# A minibinder against a tRNA/helicase-type OB-fold

The target is a nucleic acid binding OB-fold protein of the tRNA/helicase type.

Target sequence: MFVILAVGSVGGNDSKSDSNSGTNNISTEKKAVTYEKITAKQLVSDLEGNALKAAQAHKGKDYEITGVLGNIDAQGDYVTIEPSGNDLTLTGVQAFVKNDDQKKVIAELSKGDKITVKGKVKDVGEVMGYSVDIDEISKATSKK

Starting binder: VSIFEKYFYKFLKIGNNYESKRKFFKYLREEAYKIYRYHRDEELYEEMLEFLKIMKREIKLLQ

Predicted structure:
């Protein structure tokens, strides 16, 4: 599986998104995104069962992911969403932080909190797990 | 020097238990992230991913 991170991901990044590409006005007209509910447990289970199938099913999808806050990246680039509070799995969901509003929410969270992340799955890897860009993140304490 | 040569001996020596190997695996995933994100070295990243696949299999055998 050589071409996993094919140049495709590069193309979105340095194209000089001069206004001309950014104004295509193509897809959604603001907030048209619908998030399908899924758990981090389901995502990790799918990956461990068949990584190729998991990638085909989940890459590019917009999800509302529920799980447990694991680690917060030391540089603040991402947080992990785990299947359970003391997860011993090797893979998981890396949810990437986009802005200061998200950082403020994260600053109020503690490892072990149930959280919900709405975002797009940007990549799925057998060893790196899921990479998700956070659109929204919140505490999902359904019990008190 | 290859990823295998750089990390294989440390993987062997770091303690033959699930938790120690899992922590090393997670550390190397962080290094892979840096290679991809900051160094933009796709060949080295792919090599790291292959090594991490081997580690994952070995670690799962410890359970």
């Amino acid at each position: 599986m050589f071409v996993i991170l094919a140049v495709g991901s590069v193309g979105g990044n340095d194209s000089k998104s001069d206004s001309n590409s950014g104004t295509n006005n193509i897809s959604t007209e603001k907030k048209a995104v619908t998030y399908e509910k899924i758990t981090a447990k389901q995502l990790v289970s799918d990956l461990e069962g068949n990584a190729l199938k998991a990638a085909q099913a989940h890459k590019g999808k917009d999800y509302e992911i529920t799980g447990v806050l694991g680690n917060i990246d030391a540089q603040g680039d991402y947080v992990t969403i785990e299947p359970s509070g003391n997860d011993l799995t090797l893979t998981g969901v890396q949810a990437f932080v986009k802005n200061d509003d998200q950082k403020k929410v994260i600053a109020e969270l503690s490892k072990g909190d149930k959280i919900t992340v709405k975002g797009k799955v940007k990549d799925v890897g057998e060893v790196m797990g899921y990479s998700v860009d956070i659109d929204e993140i919140s505490k999902a304490t359904s019990k008190k | 020097v290859s990823i295998f040569e750089k990390y294989f001996y440390k993987f062997l020596k770091i303690g033959n238990n699930y938790e120690s190997k899992r922590k090393f695996f997670k550390y190397l995933r962080e290094e892979a992230y840096k290679i991809y994100r900051y160094h933009r070295d796709e060949e080295l990243y792919e090599e790291m991913l292959e090594f991490l696949k081997i580690m994952k299999r070995e670690i799962k055998l410890l359970q």

Every structure here is a model, and every effect on binding comes from a computed assessment of the interface rather than a measurement.

## The binder's helices and the target's loops

The first mutant is K56L+K60N, in helix 3. Both lysines form salt bridges with target Glu48, and Lys56 also lies against target Leu90 and hydrogen-bonds to the Glu126 backbone. The mutant scores far below the starting design, which remains the incumbent. It cannot be placed reliably on the target, perhaps because two positive charges are gone from beside an acidic surface.

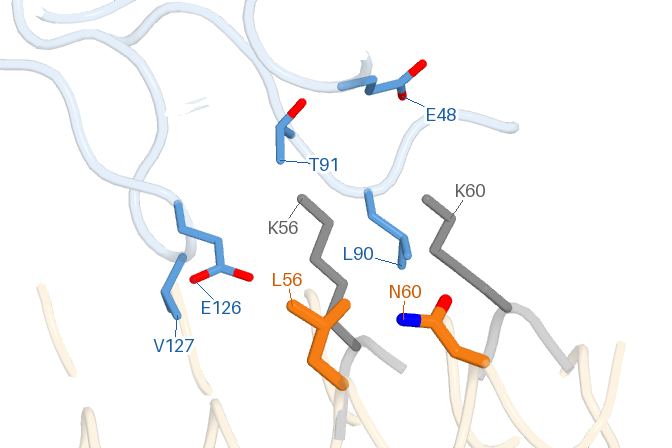
K56L+K60N near target Glu48, Leu90 and Glu126, with old side chains gray, new ones orange and target residues blue. Only one of the repeated predictions is pictured each time, with dashes for its possible hydrogen bonds; some don't hold up in repeat predictions, and the text doesn't count them.

Y18F+E30Q alters helix 2, where Tyr18 hydrogen-bonds to the backbone of target Leu88, and Glu30 bonds to target Tyr78 while sitting near the like-charged Asp73. Predicted binding is weaker. Phe18 keeps only nonpolar contact with Leu88, and Gln30 just grazes target Asn71 and Tyr78. The lost hydrogen bonds seem to outweigh any relief of repulsion.

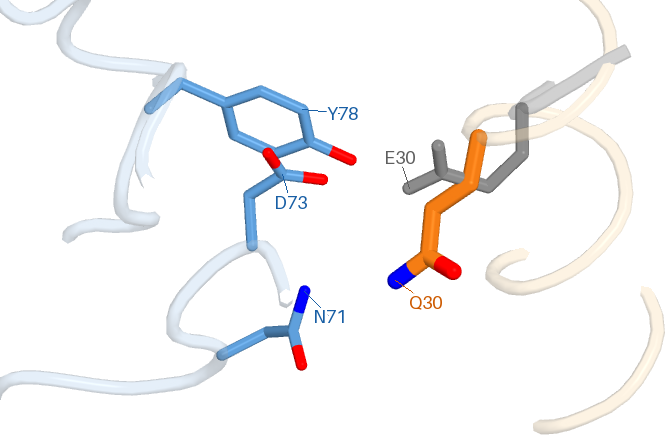
E30Q beside target Asn71, Asp73 and Tyr78.

K26V+K56R replaces Lys26, which has no stable partner, and Lys56, which spans target Glu48, Leu90 and Glu126. Predicted affinity is essentially unchanged, and the incumbent stays. Val26 makes no lasting contact, while Arg56 keeps the Leu90 contact and the backbone bond and moves its salt bridge to Glu126. One long cation apparently stands in for another.

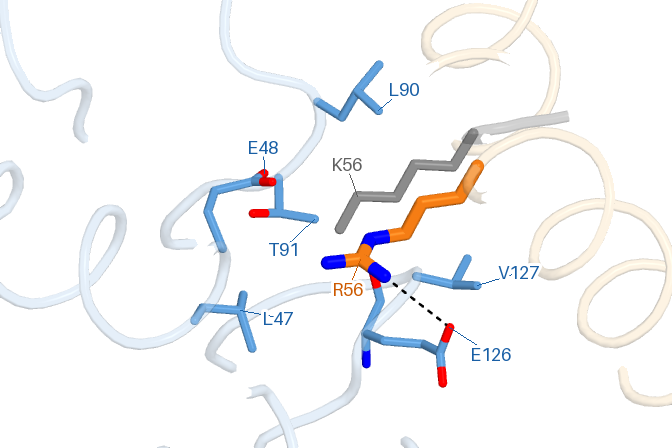
K56R among target Glu48, Leu90 and Glu126.

In R22H+Y45M, the outgoing Arg22 hydrogen-bonds to the backbone of target Asp87 and Thr89 and rests on Leu88 and Leu90, whereas Tyr45 only brushes target Met128. Predicted affinity decreases sharply, and no dependable complex emerges. Histidine may be too short to replace arginine along that loop, though the two mutations are not separated.

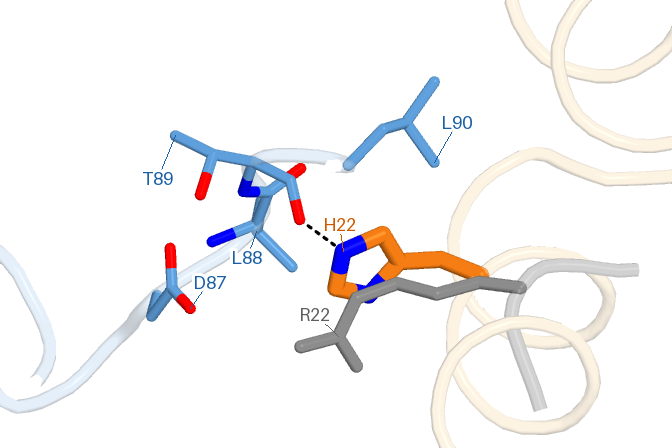
R22H at the target loop from Asp87 to Leu90.

Y36A+K60M removes a tyrosine with no persistent target contact and a lysine paired with target Glu48. The pair is predicted to be harmful. Met60 reaches target Leu90 and Ala36 stays unengaged, while binder Arg29 and Tyr33 lose their hydrogen bonds to target Met128 and Asp77, respectively. Either mutation could be changing how helix 2 sits.

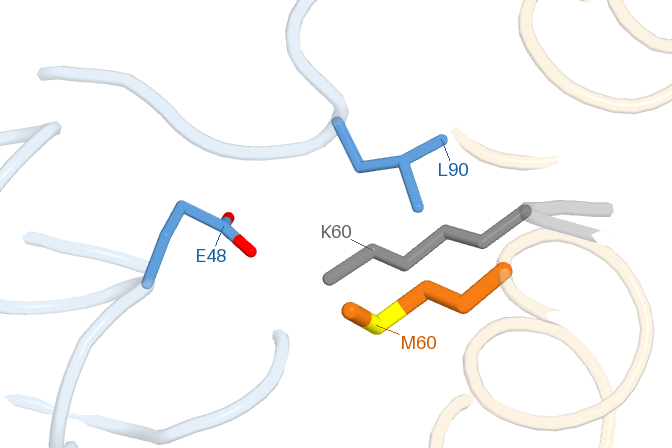
K60M with target Glu48 and Leu90.

Next comes H39E+L49F. His39 has no regular partner on the target, and Leu49 leans on target Met128. This mutant scores far below the incumbent. Its placement is too uncertain for contacts to say whether the larger ring or the added negative charge is responsible.

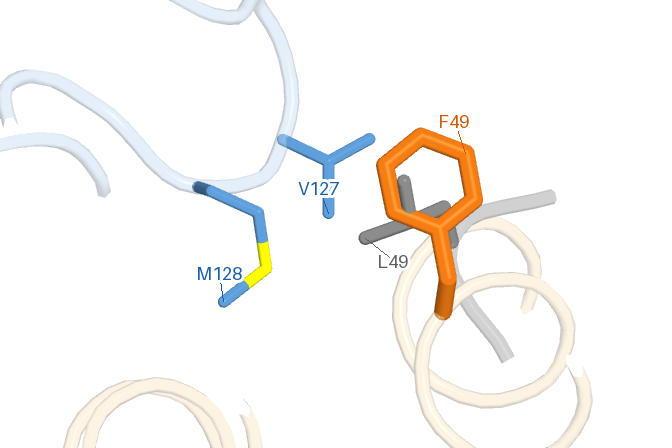
L49F beside target Val127 and Met128.

## Around target Leu90 and Tyr78

R29F replaces an arginine that hydrogen-bonds to the backbone of target Leu90 and Met128 and also lies against that methionine. The mutation is expected to reduce affinity. Phe29 touches target Gln94 and Met128, and binder Lys26 picks up backbone bonds to target Thr89 and Leu90. These apparently cannot make up for a side chain that ties two loops together.

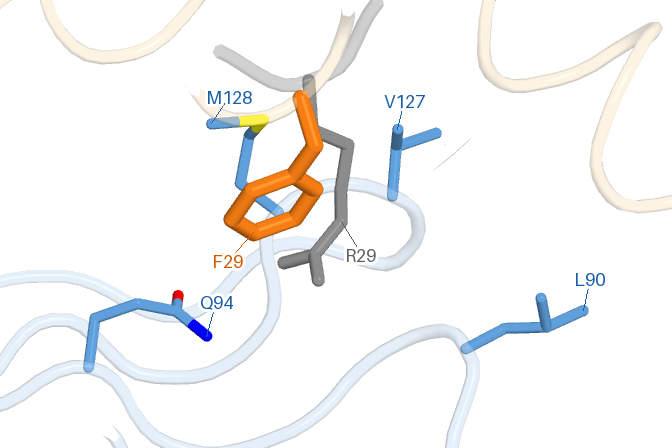
R29F among target Leu90, Gln94 and Met128.

E30Y puts a ring in place of the glutamate that bonds to target Tyr78 near Asp73. Predicted binding is much weaker, with no well-defined binding mode. Removing the like charge is evidently not enough, and tyrosine may be too bulky here.

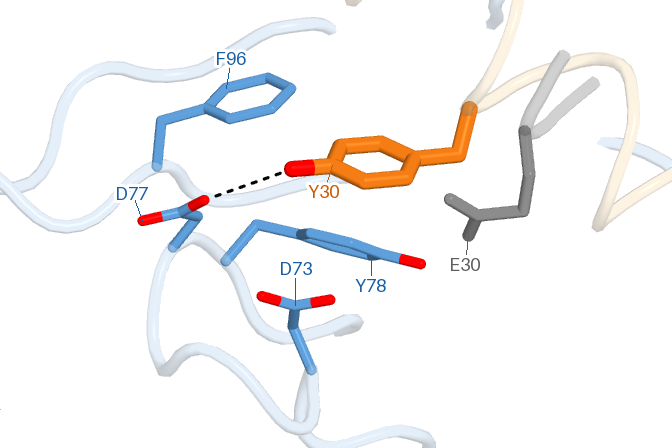
E30Y near target Asp73, Asp77, Tyr78 and Phe96.

K56N shortens and neutralizes the lysine that reaches target Glu48, Leu90 and Glu126. Predicted affinity decreases steeply. Asn56 contacts only target Val127, and binder Arg29 and Tyr33 again lose their bonds to target Met128 and Asp77. Given that arginine is tolerated, the position probably needs reach, positive charge or both.

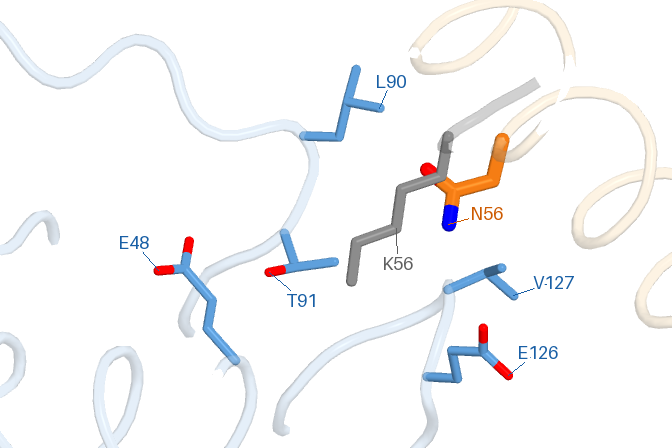
K56N with target Glu48, Leu90, Glu126 and Val127.

R22K+Y36F exchanges the arginine holding the target's Asp87 to Leu90 loop, along with a tyrosine that has no settled contact. The mutant scores far below the incumbent and yields no trustworthy arrangement. Lysine keeps the charge but may be unable to bridge several backbone carbonyls as a guanidinium can, although Y36F could also contribute.

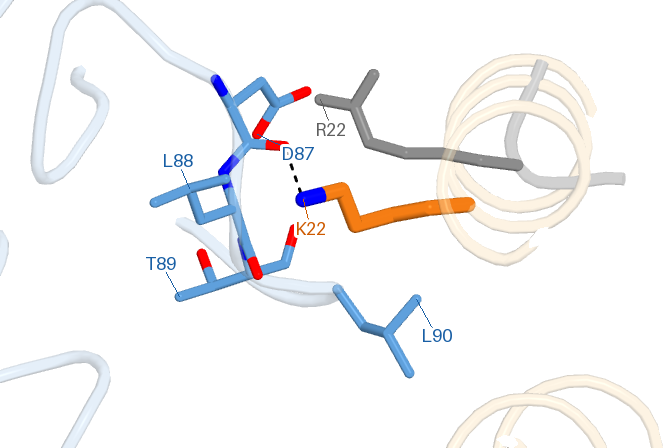
R22K beside target Asp87, Leu88, Thr89 and Leu90.

## Binder position 33 and the surface around target Phe96

R22Y+Y33F changes the same loop-binding arginine together with Tyr33, which hydrogen-bonds to target Asp77 and contacts Phe96. Predicted binding is weaker. Tyr22 lies along the loop and keeps the Asp87 backbone bond but not the one to Thr89. Phe33 meets target Tyr78 and Phe96 but has no hydroxyl for Asp77. Either lost bond could account for the decline.

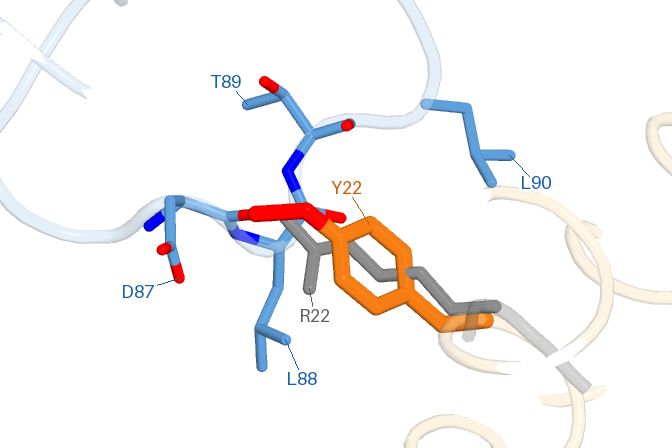
R22Y along target residues Asp87 to Leu90.

E19R+Y33W reverses the charge of Glu19, which lacks a steady partner, and enlarges the tyrosine beside target Asp77 and Phe96. Predicted affinity increases, and this mutant becomes the incumbent. The binder shifts, with Trp33 settling among target Gln94, Phe96, Asp123, Met128 and Ser131 and hydrogen-bonding to the Met128 backbone. Binder Arg37 now meets target Phe96 and forms a salt bridge with Asp133, while Arg19 only skims target Leu88.

An indole offers both a broad face and an NH donor, which plausibly suits this site. The charge reversal may also help against an acidic target, however, and neither mutation is tested alone.

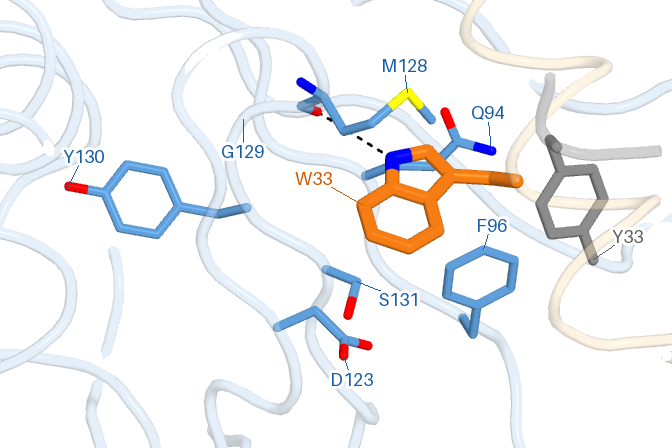
Y33W among target Gln94, Phe96, Asp123, Met128 and Ser131.

On that background, W33L+K34N replaces the tryptophan lying between target Phe96 and Met128 and a lysine resting on target Tyr78. The mutant scores below the incumbent. Leu33 reaches only Tyr78 and Met128, Asn34 finds no stable partner, and binder Arg37 loses its salt bridge. Leucine probably covers too little of the site, though losing the lysine may matter too.

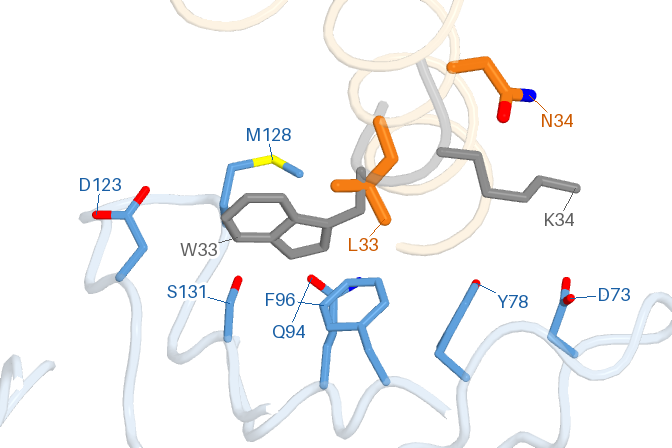
W33L+K34N with target Tyr78, Gln94, Phe96 and Met128.

## Along helix 2, from Tyr18 to Tyr38

Y18F, now on its own, removes the hydroxyl from a tyrosine that both touches target Leu88 and bonds to its backbone. It is predicted to be harmful. Phe18 retains only a glancing contact with Leu88, suggesting that the hydrogen bond also holds the ring against the loop.

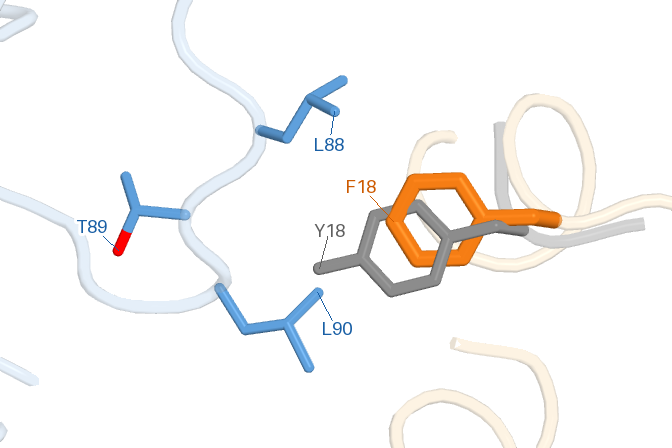
Y18F beside target Leu88, Thr89 and Leu90.

Y18F+E30Q returns on the present incumbent, where Tyr18 holds target Leu88 and Glu30 bonds to target Asn71 and Tyr78 while contacting Thr80 and Gln94. Predicted binding is much weaker. Phe18 still touches Leu88 and Gln30 touches Tyr78, but neither makes a hydrogen bond. Because the drop exceeds that of Y18F alone, the carboxylate appears to have its own value, probably as an acceptor.

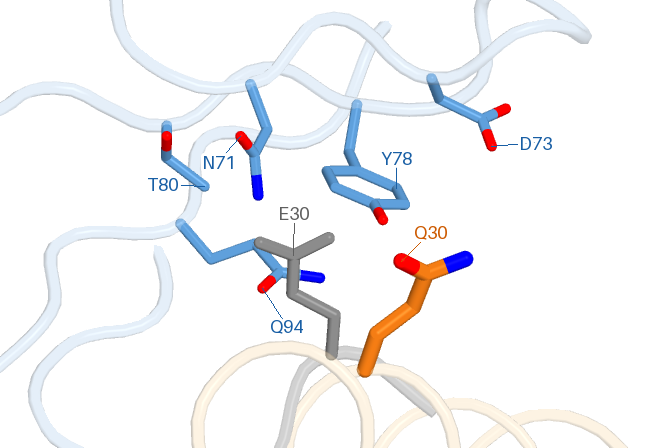
E30Q among target Asn71, Tyr78, Thr80 and Gln94.

F25Y adds a hydroxyl to the ring seated against target Leu90 and Val127. Predicted affinity decreases. Tyr25 keeps Leu90 and trades its packing against Val127 for a backbone hydrogen bond, and further contacts appear elsewhere. Those gains do not explain the result, though burying a polar group in a greasy patch may cost more than the bond repays.

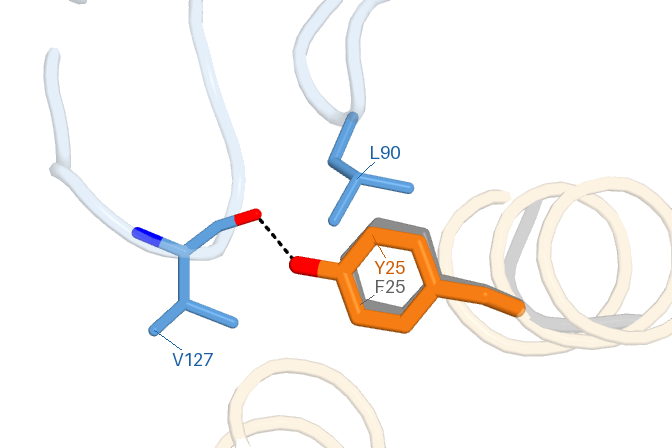
F25Y with target Leu90 and Val127.

F25E+W33Y changes both the phenylalanine on target Leu90 and Val127 and the tryptophan between target Phe96 and Met128. The pair is expected to reduce affinity greatly, and the model finds no convincing way to seat the binder. A carboxylate among nonpolar side chains and a smaller ring at position 33 are both plausible causes.

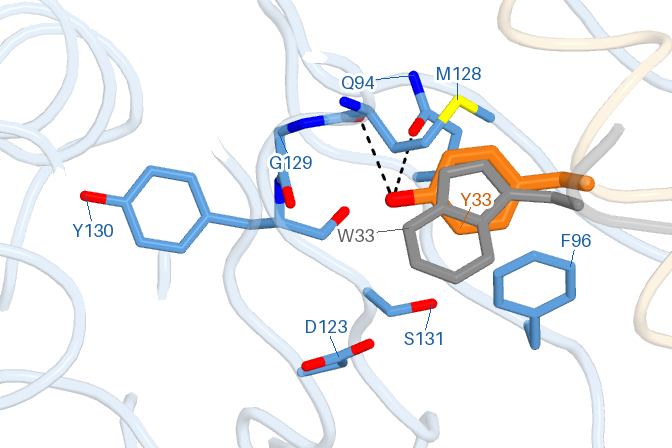
W33Y near target Gln94, Phe96, Met128 and Ser131.

Y38F takes the hydroxyl off a tyrosine lying against target Asp77 and Phe96. The mutation is predicted to be harmless but brings no clear gain, so the incumbent stays. Phe38 touches the same residues, implying that the hydroxyl contributes little in this arrangement.

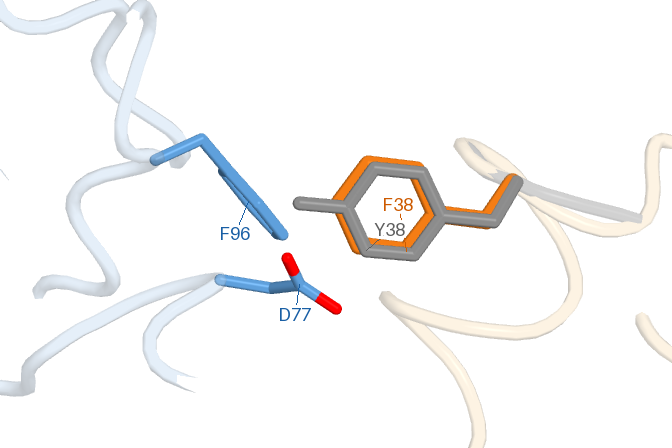
Y38F beside target Asp77 and Phe96, with the old binder laid onto the new pose.

Y38V puts a small, branched side chain in place of that same tyrosine on target Asp77 and Phe96. It scores above the incumbent and replaces it. Val38 keeps both contacts, and binder Lys34, a turn away, gains salt bridges with target Asp73 and Asp77. Since phenylalanine brings no such gain, removing the ring probably gives the lysine room to reach the acids.

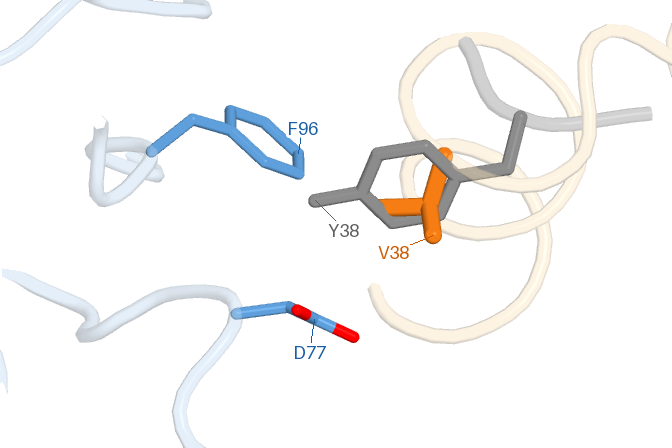
Y38V beside target Asp77 and Phe96.

## The whole interface

The best design carries E19R+Y33W+Y38V. Its interface is modelled with confidence, and its predicted binding is much stronger than that of the starting design.

Final binder: VSIFEKYFYKFLKIGNNYRSKRKFFKYLREEAWKIYRVHRDEELYEEMLEFLKIMKREIKLLQ

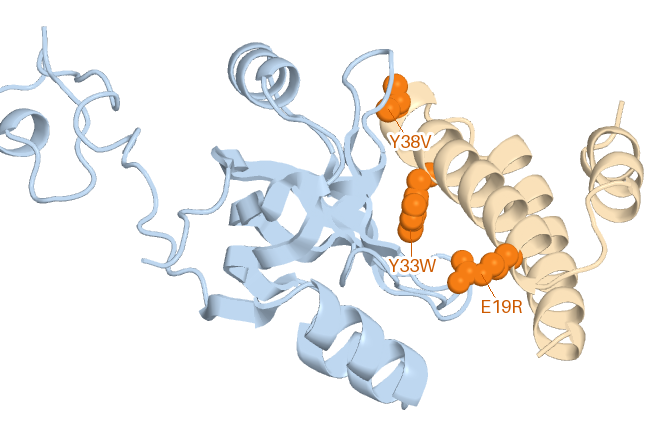
The final complex, with the target pale blue, the binder pale orange and the side chains changed by E19R+Y33W+Y38V as orange spheres.

The predictions favor a binder that offers hydrogen bonds to the target's loop backbones while covering their nonpolar side chains. Binder Tyr18, Arg22 and Arg29 supply those bonds along target Asp87 to Leu90, and a long cation at position 56, lysine or arginine, reaches target Glu126. Binder Phe25, Leu49, Leu52 and Ile59 cover target Leu90, Val127 and Met128.

Over the target's strands, the favored binder has glutamate at 30 for target Asn71 and Tyr78, and tryptophan at 33 between target Phe96 and Met128, although the tryptophan's gain is seen only alongside binder Arg19. Valine is preferred to a ring at 38, with binder Lys34 and Arg37 pairing with nearby target aspartates.

The predictions argue against removing the hydroxyl at 18 or adding one at 25, putting phenylalanine at 29, replacing the carboxylate at 30 with an amide or a ring, and placing a short, neutral residue at 56. Every mutant that replaces Arg22 or shrinks Trp33 also scores below its incumbent, though each carries a second mutation.